Mutating an antibody Fv against an Anaerobacillus DUF2524 protein

The target is a DUF2524 domain-containing protein from Anaerobacillus: MATHEQVKEQLQQVGEILQLAEEQLNSAKQVQGGDDIKYDEAQLQLEQINNHIERLLMSATPEQRDQLFRARQQVNQMQNKMILGI

The starting Fv, numbered sequentially along its heavy (H:) and light (L:) chains: VH: EVQLLESGGGLVQPGGSLRLSCAASGFTSYPRYPSWVRQAPGKGLEWVSSIFGSGGSTYYADSVKGRFTISRDNSKNTLYLQMNSLRAEDTAVYYCARPYKDRDGDGITTFVWGQGTTVTVSS VL: QAVLTQPASLSASPGASASLTCTLRSGISVGIYYIYWYQQKPGSPPQYLLRYYSDSDKQQGSGVPSRFSGSKDASANAGILLISGLQSEDEADYYCMIIRSTILVFGGGTKLTVL

Backbone model:
């Protein structure tokens, strides 16, 4: 059962992980490239947070489901960008 | 010019093993998600496996989990697929594929595909 | 139930338009995915055509004619590949793909015949 606190914590973590991933994506686009280890770590964190969101969606209220759906959309977009390097 | 060249296919009996290789040349960027995709005769494309560039995370289709292992050797710029416990349904052309973006380039990202290597699993 | 469903075949005349659909399984919204499209001719590997997320977030593949375009039909929960001004060389198999989490998912493909 998803609690208000669990959803709030996950949504905050999504914001933090997305910012980290964006920084790594932008660094990798530069001529000198970025840090491959940090890039891989950001991708792993995106995968982990996606799995948590999926679990929370199984027991979310309608309002929580809308918030978690938006978060999953942002995570999936970033995952696609990092896989393709766009 | 960038290229991917698969090798290691052949005829094998059910229960046998093969190791596929994909040699990359002309790439100057860190690979993001090198992958194996297969196509059975007369059928569509099926994703098989992917690995993140550093070799940390591996992913497999349900149909091959526990039997296939993806790996890479960065020093040889080569991607591998170890296929064990082969079955008739594994018969296919196996392509390696990876995203590519020119480091100096126009921002267009494409998947680069090899020519494929054929695996036939038959008694 | 398949994640991506494409019609097995489609026929259209030279000069006409073909609309190829890629329908996502119920419960999986087309709105949250980039839809990737590939063309494959006999004896060749697939060739990247384009991707579409929205009108402000899309990409045409290098050298791909502008008569190929992508869109989405939210009411049908589908990605759309539109090929206008059909030419004989457009006869091929067409695959859609999404990246779901870290998994590549392909549709079954549509054989386009230009008659």
């Amino acid at each position: 059962m998803a609690t208000h606190e669990q959803v709030k914590e996950q949504l905050q973590q999504v914001g933090e992980i997305l910012q980290l991933a964006e920084e790594q994506l932008n660094s990798a686009k530069q001529v000198q490239g970025g840090d491959d280890i940090k890039y891989d770590e950001a991708q792993l964190q995106l995968e982990q947070i996606n799995n948590h969101i999926e679990r929370l969606l199984m027991s979310a209220t309608p309002e929580q489901r809308d918030q978690l759906f938006r978060a999953r959309q942002q995570v999936n977009q970033m995952q696609n960008k990092m896989i393709l390097g766009i | 010019e960038v290229q991917l060249l698969e090798s290691g296919g052949g005829l094998v009996q059910p229960g046998g093993s093969l190791r596929l290789s994909c040699a990359a040349s002309g790439f100057t960027s860190y690979p993001r998600y090198p992958s194996w995709v297969r196509q059975a005769p007369g059928k569509g494309l099926e994703w098989v496996s992917s690995i993140f560039g550093s070799g940390g995370s591996t992913y497999y289709a349900d149909s091959v989990k526990g039997r296939f292992t993806i790996s890479r050797d960065n020093s040889k710029n080569t991607l591998y697929l170890q296929m064990n416990s082969l079955r008739a349904e594994d018969t296919a052309v196996y392509y390696c594929a990876r995203p590519y973006k020119d480091r100096d380039g126009d921002g267009i990202t494409t998947f680069v595909w090899g020519q494929g290597t054929t695996v036939t699993v038959s008694s | 139930q398949a994640v991506l469903t494409q019609p097995a075949s489609l026929s259209a005349s030279p000069g006409a338009s073909a609309s190829l659909t890629c329908t996502l399984r119920s419960g999986i919204s087309v709105g949250i995915y980039y839809i990737y499209w590939y063309q494959q001719k006999p004896g060749s590997p697939p060739q990247y055509l384009l991707r579409y997320y929205s009108d402000s977030d899309k990409q045409q593949g290098s050298g791909v004619p502008s008569r190929f375009s992508g869109s989405k039909d939210a009411s049908a929960n589908a990605g759309i590949l539109l090929i206008s001004g059909l030419q004989s060389e457009d006869e091929a198999d067409y695959y859609c793909m999404i990246i779901r989490s870290t998994i590549l998912v392909f549709g079954g493909g549509t054989k386009l015949t230009v008659l």

All structures and effects here come from computational assessment of the interface rather than from experiment.

1. H:Y33L with L:Y34Q is predicted to be severely damaging, so the starting design remains the baseline. In that design, H:Y33 in CDR-H1 rests against target I83, and L:Y34 in CDR-L1 lies against Q77 and N80 (target residues carry no prefix). The variant cannot be placed reliably on the target, so there are no new contacts to inspect. Losing aromatic surface on both chains may be the cause, but the two effects can't be separated here.

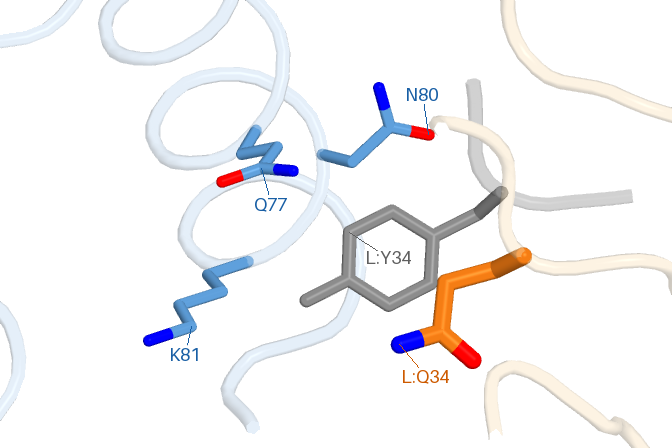
L:Y34Q near target Q77, N80 and K81, with the old side chain gray, the new one orange and target residues blue. Each close-up shows one of several predicted models, with close polar atoms joined by dashes; the description keeps to bonds found in a majority of the models.

2. With L:Y34L alone, predicted affinity falls sharply, and the mutation is dropped. Again no dependable binding pose emerges. Leucine keeps the position hydrophobic, but it probably suits the amides of Q77 and N80 poorly, having neither a flat face to lay against them nor a polar group.

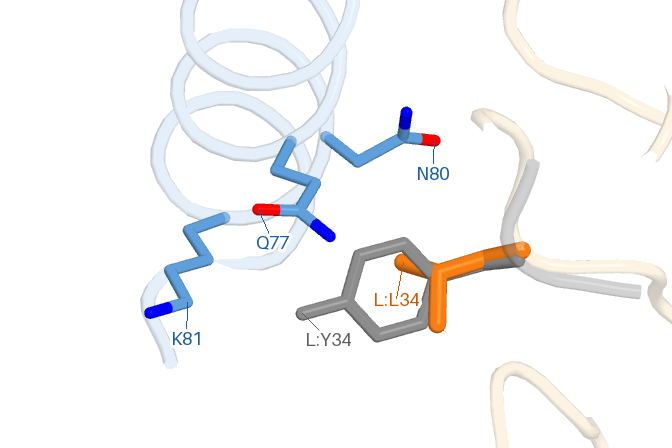
L:Y34L beside target Q77, N80 and K81.

3. The combination of H:Y33M, H:F52L and H:T109D is predicted to be tolerated, without a gain that would change the baseline. Methionine takes over the tyrosine's contact with I83, and leucine in CDR-H2 meets Q43 as phenylalanine does. In CDR-H3, H:D109 touches I86 where threonine touches L84, and H:F111 gains contact with I83. Neither replaced ring seems essential in this setting, provided a sizeable hydrophobic side chain stands in.

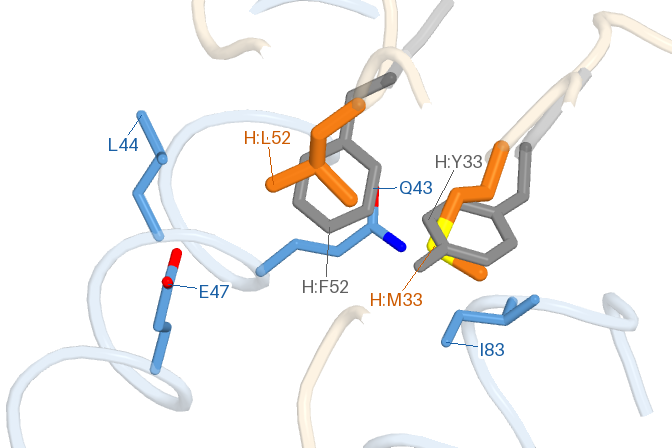
H:F52L and H:Y33M with target Q43, L44, E47 and I83.

4. H:T110N in CDR-H3 is predicted to be advantageous and becomes the baseline. Neither threonine nor asparagine makes lasting contact with the target, so the contacts don't explain the gain. An effect on the loop's shape is possible.

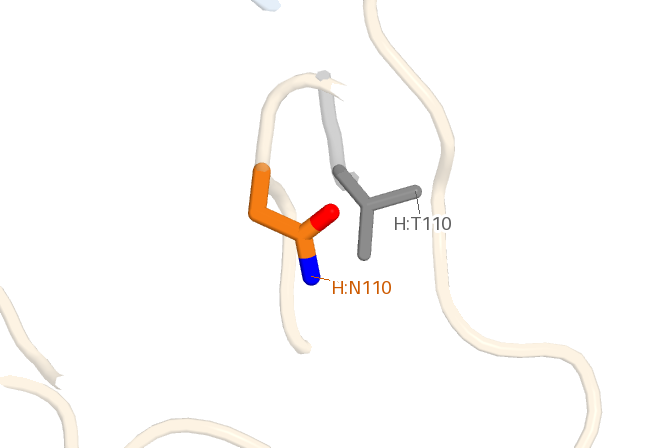
H:T110N, with no target residue near enough to draw.

5. Changing CDR-L1 by L:G31N and L:I32Y is predicted to be harmful, and the baseline stays. The backbone of L:G31 hydrogen-bonds to Q73, whereas asparagine has no consistent partner. L:I32 fits against R72, Q73 and N76 and makes a backbone hydrogen bond to N76, but tyrosine keeps only the Q73 contact. L:R100 also ends up near R72, putting positive charges together. The larger side chains may keep the loop from settling against the helix.

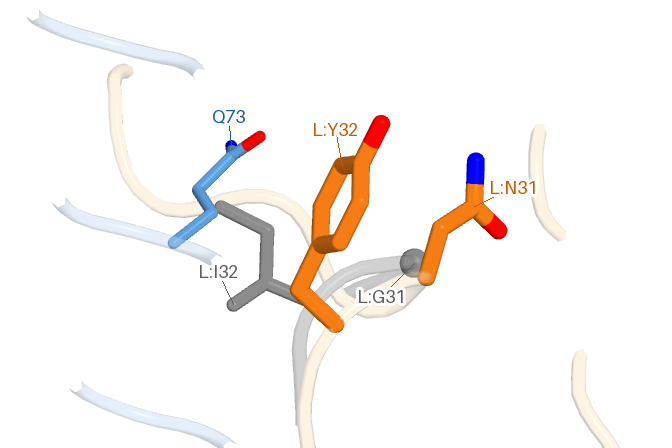
L:I32Y and L:G31N near target Q73, with the old binder superimposed on the new pose.

6. With H:Y59R and L:T102N, predicted affinity rises substantially, and both are carried forward. In CDR-H2, the tyrosine's hydrogen bond to E47 becomes an arginine salt bridge. In CDR-L3, threonine only grazes E47, Q79 and I83, while asparagine hydrogen-bonds to E47 and sits against I83. Nearby, H:F52 adds contacts with D40 and L44, and the H:G53 backbone bonds to D40. Giving the E47 carboxylate both a positive charge and an amide donor plausibly drives the gain, though neither mutation is tested alone.

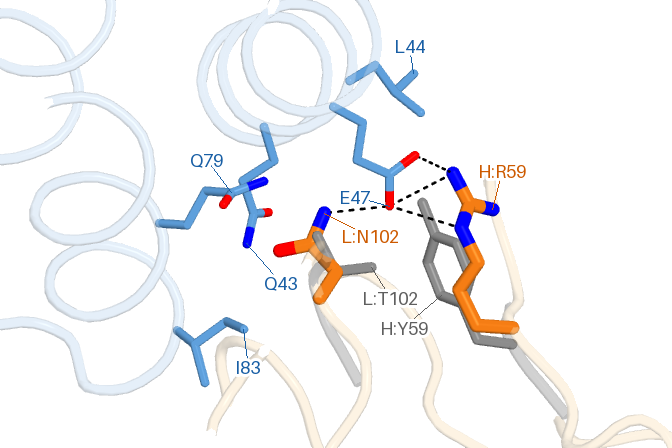
L:T102N and H:Y59R among target Q43, L44, E47, Q79 and I83.

7. H:T109Y leaves predicted affinity essentially unchanged and is not kept. Threonine in this baseline touches both L84 and I86, while tyrosine touches only I86. The target's C-terminal end seems to have room for a ring without rewarding it.

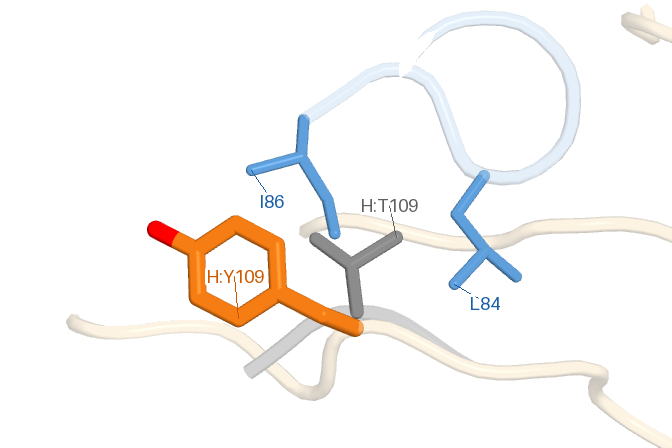
H:T109Y next to target L84 and I86.

8. L:Y53F in CDR-L2 is predicted to be harmless but no improvement, so tyrosine stays. Removing the hydroxyl removes a hydrogen bond to Q73, yet the ring still lies on Q77 and now against Q73 too. That bond probably contributes little, as is common where water can replace a partner.

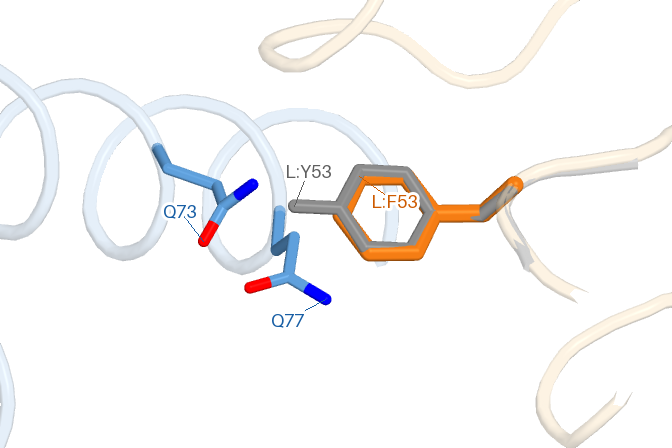
L:Y53F alongside target Q73 and Q77.

9. When L:Y36V is paired with L:S101R, predicted affinity falls, and neither is adopted. Valine preserves the contact with L84 but cannot make the tyrosine's hydrogen bond to N80. In CDR-L3, serine brushes E47, N50 and Q79, and arginine merely skims E47 without forming a salt bridge. Other binder residues gain contacts with L84 and I86, but H:T109 leaves L84, L:S29 leaves F69, and L:G31 loses its bond to Q73. The binder may be seated differently, and either mutation could be responsible.

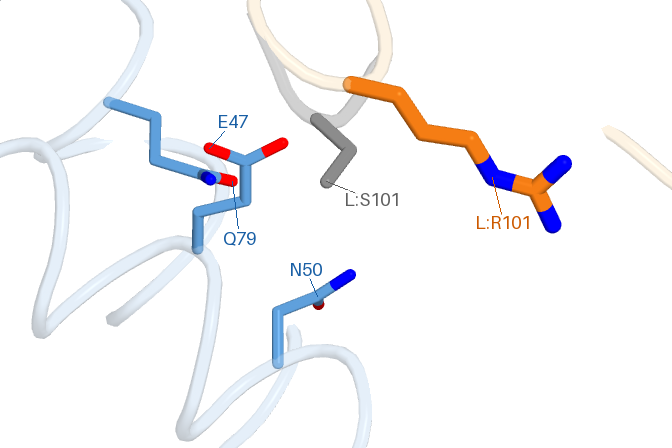
L:S101R with target E47, N50 and Q79.

10. H:F52Y together with the reversion H:R59Y is predicted to be very harmful, leaving the baseline in place. H:F52 lies against D40, Q43 and L44, of which tyrosine retains only Q43. At H:59, the salt bridge to E47 gives way to a hydrogen bond and packing. H:G53 loses its bond to D40 and H:S54 comes away from D36 and I37, suggesting that CDR-H2 loosens. New contacts from H:Y30 to D40 and L:R51 to I86 apparently don't compensate.

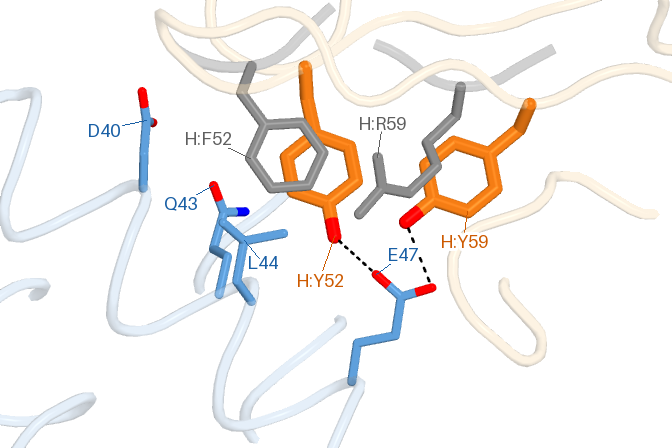
H:F52Y and H:R59Y facing target D40, Q43, L44 and E47.

11. H:F52Y by itself also makes predicted affinity fall steeply, and it is discarded. Tyrosine keeps Q43 and hydrogen-bonds to E47, but gives up D40 and L44. Although the L:I99 backbone gains a bond to N80, H:S54 loses I37 and L:Y33 loses its bond to R72. A single hydroxyl is thus enough to do the damage, even with H:R59 present. Since leucine is tolerated in variant 3, the likely problem is the added length and polarity at the ring's tip.

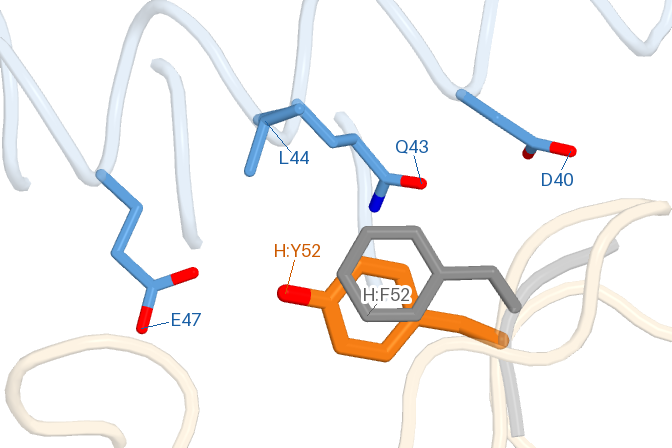
H:F52Y amid target D40, Q43, L44 and E47.

12. H:S57T, H:F111L and L:S101N are together predicted to be helpful, and this variant becomes the baseline. Where serine hardly reaches the target, L:N101 nestles against E47 and N50 and hydrogen-bonds to N50, N51 and Q79. An amide both donates and accepts hydrogen bonds, which suits this polar patch. H:T57 stays at the fringe of L44, like the serine, and H:L111 keeps L84 but loses I83. Elsewhere, L:Y34 and L:R51 reach I86, L:Y53 bonds to Q77, and H:F52 leaves L44. The asparagine looks like the main contributor, but that is an inference from contacts alone.

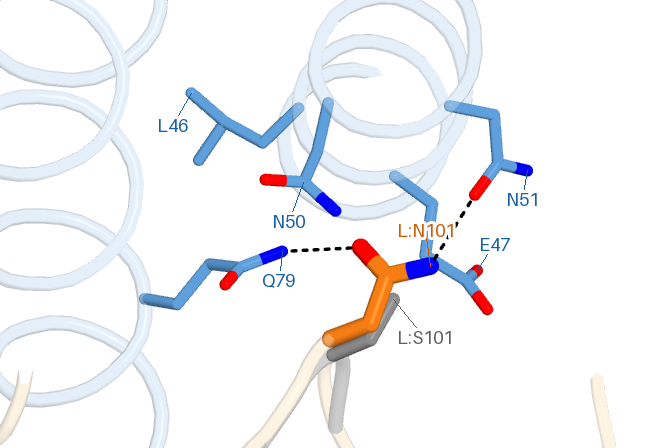
L:S101N surrounded by target L46, E47, N50, N51 and Q79.

13. A variant carrying L:G31S, L:Y34Q and L:R100Y is predicted to be neutral, so the baseline holds. Serine preserves the backbone bond to Q73, and L:100 remains peripheral, near E54, with either side chain. L:Q34 keeps the contacts with N80 and I86 and trades packing against Q77 for a hydrogen bond. L:D57 also bonds to Q77, while L:Y53 loses its bonds to Q73 and Q77. Glutamine can therefore serve at L:34, and the failure of variant 1 may reflect H:Y33L or the different background.

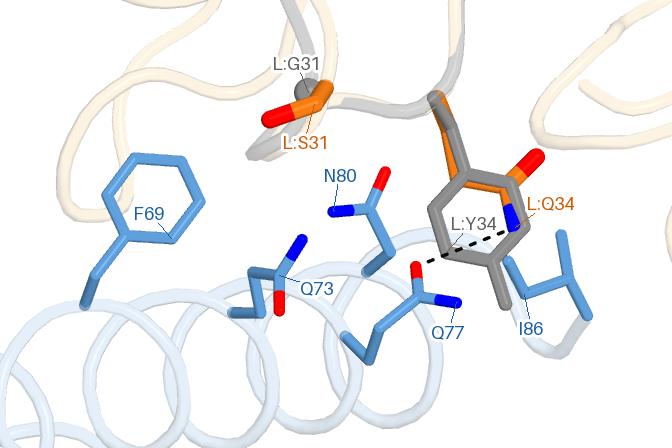
L:Y34Q and L:G31S with target F69, Q73, Q77, N80 and I86.

14. Combining H:F52L, L:Y53F and L:N102Y is predicted to be damaging, and none is retained. H:L52 makes a backbone hydrogen bond to Q43 but lacks the ring's packing against D40 and Q43. L:F53 touches Q73 and Q77 without bonding to them. L:Y102 keeps the asparagine's contacts, including a bond to the Q43 backbone, and adds packing there. Meanwhile a backbone bond to D40 shifts from H:G53 to H:G55, H:S54 loses I37, H:L111 loses L84, and L:R100 approaches the like-charged R72. The bulk of L:Y102 is a reasonable suspect, since the other two mutations are tolerated earlier, although on different baselines.

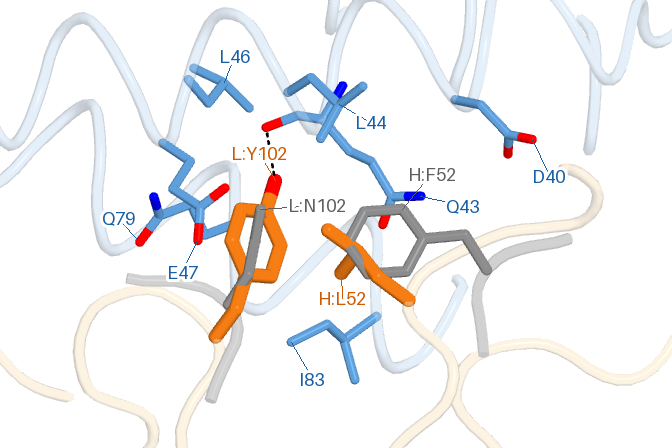
L:N102Y and H:F52L near target D40, Q43, E47, Q79 and I83.

15. The framework mutation L:R51W is predicted to be tolerated, but it brings no gain and is left out. Arginine and tryptophan both lean on I86, which suggests that this contact depends on side-chain surface more than on charge.

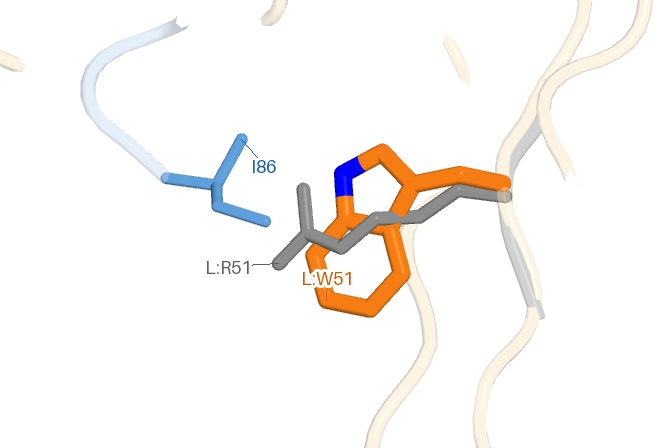
L:R51W beside target I86.

16. With H:F52S, H:P99R and the reversion L:N101S, predicted affinity falls drastically, and the baseline stands. No trustworthy pose is found, so only the old contacts offer clues. The mutations remove the ring that covers D40 and Q43, put a charge where proline meets the hydrophobic L84, and take away the amide that bonds to N50, N51 and Q79. Any of these could contribute.

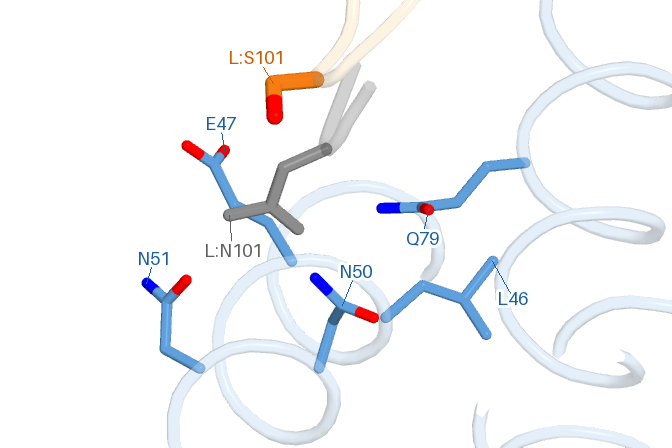
L:N101S with target L46, E47, N50, N51 and Q79.

The best design is variant 12, which carries H:S57T, H:Y59R, H:T110N, H:F111L, L:S101N and L:T102N. Its interface is modelled with confidence, and its predicted binding is far better than that of the starting Fv.

Its sequence: VH: EVQLLESGGGLVQPGGSLRLSCAASGFTSYPRYPSWVRQAPGKGLEWVSSIFGSGGTTRYADSVKGRFTISRDNSKNTLYLQMNSLRAEDTAVYYCARPYKDRDGDGITNLVWGQGTTVTVSS VL: QAVLTQPASLSASPGASASLTCTLRSGISVGIYYIYWYQQKPGSPPQYLLRYYSDSDKQQGSGVPSRFSGSKDASANAGILLISGLQSEDEADYYCMIIRNNILVFGGGTKLTVL

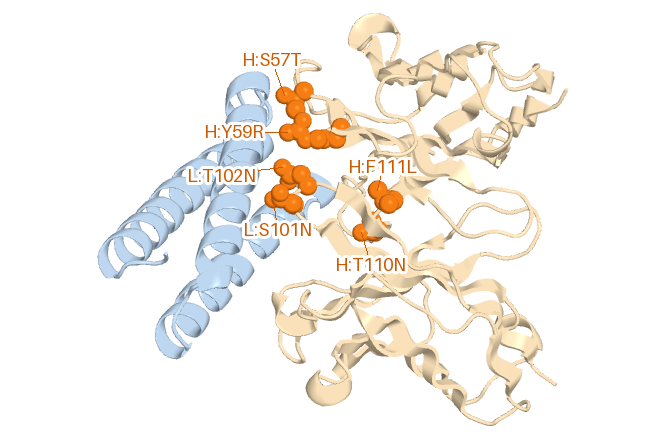
The whole final complex, with the target pale blue, the binder pale orange and side chains that differ from the start as orange spheres.

Around target E47, N50, N51 and Q79, the predictions favor well-placed polar partners: arginine at H:59 for the salt bridge, and compact amides at L:101 and L:102, though each arrives alongside other mutations. Against D40 and Q43 they favor a nonpolar side chain at H:52, with phenylalanine the safest, while H:G53 and H:S54 bond to D40 and H:R32 pairs with D36. Asparagine is also favored at H:110, despite having no steady contact.

Along the helix from F69 to L84, the modelled interface relies on a small residue at L:31, the snug L:I32, tyrosine or in some settings glutamine at L:34, and L:Y36 bonding to N80. H:Y33, H:P99, H:L111 and L:I99 provide hydrophobic cover for I83 and L84. Positions H:109, L:51 and L:53 appear to allow some freedom.

The clearest mutations to avoid are H:F52Y and L:Y34L, each predicted to be very damaging alone. With less certainty, since they occur only in combinations, the predictions also disfavor bulkier residues at L:32, L:101 and L:102, valine at L:36, serine at H:52 and arginine at H:99.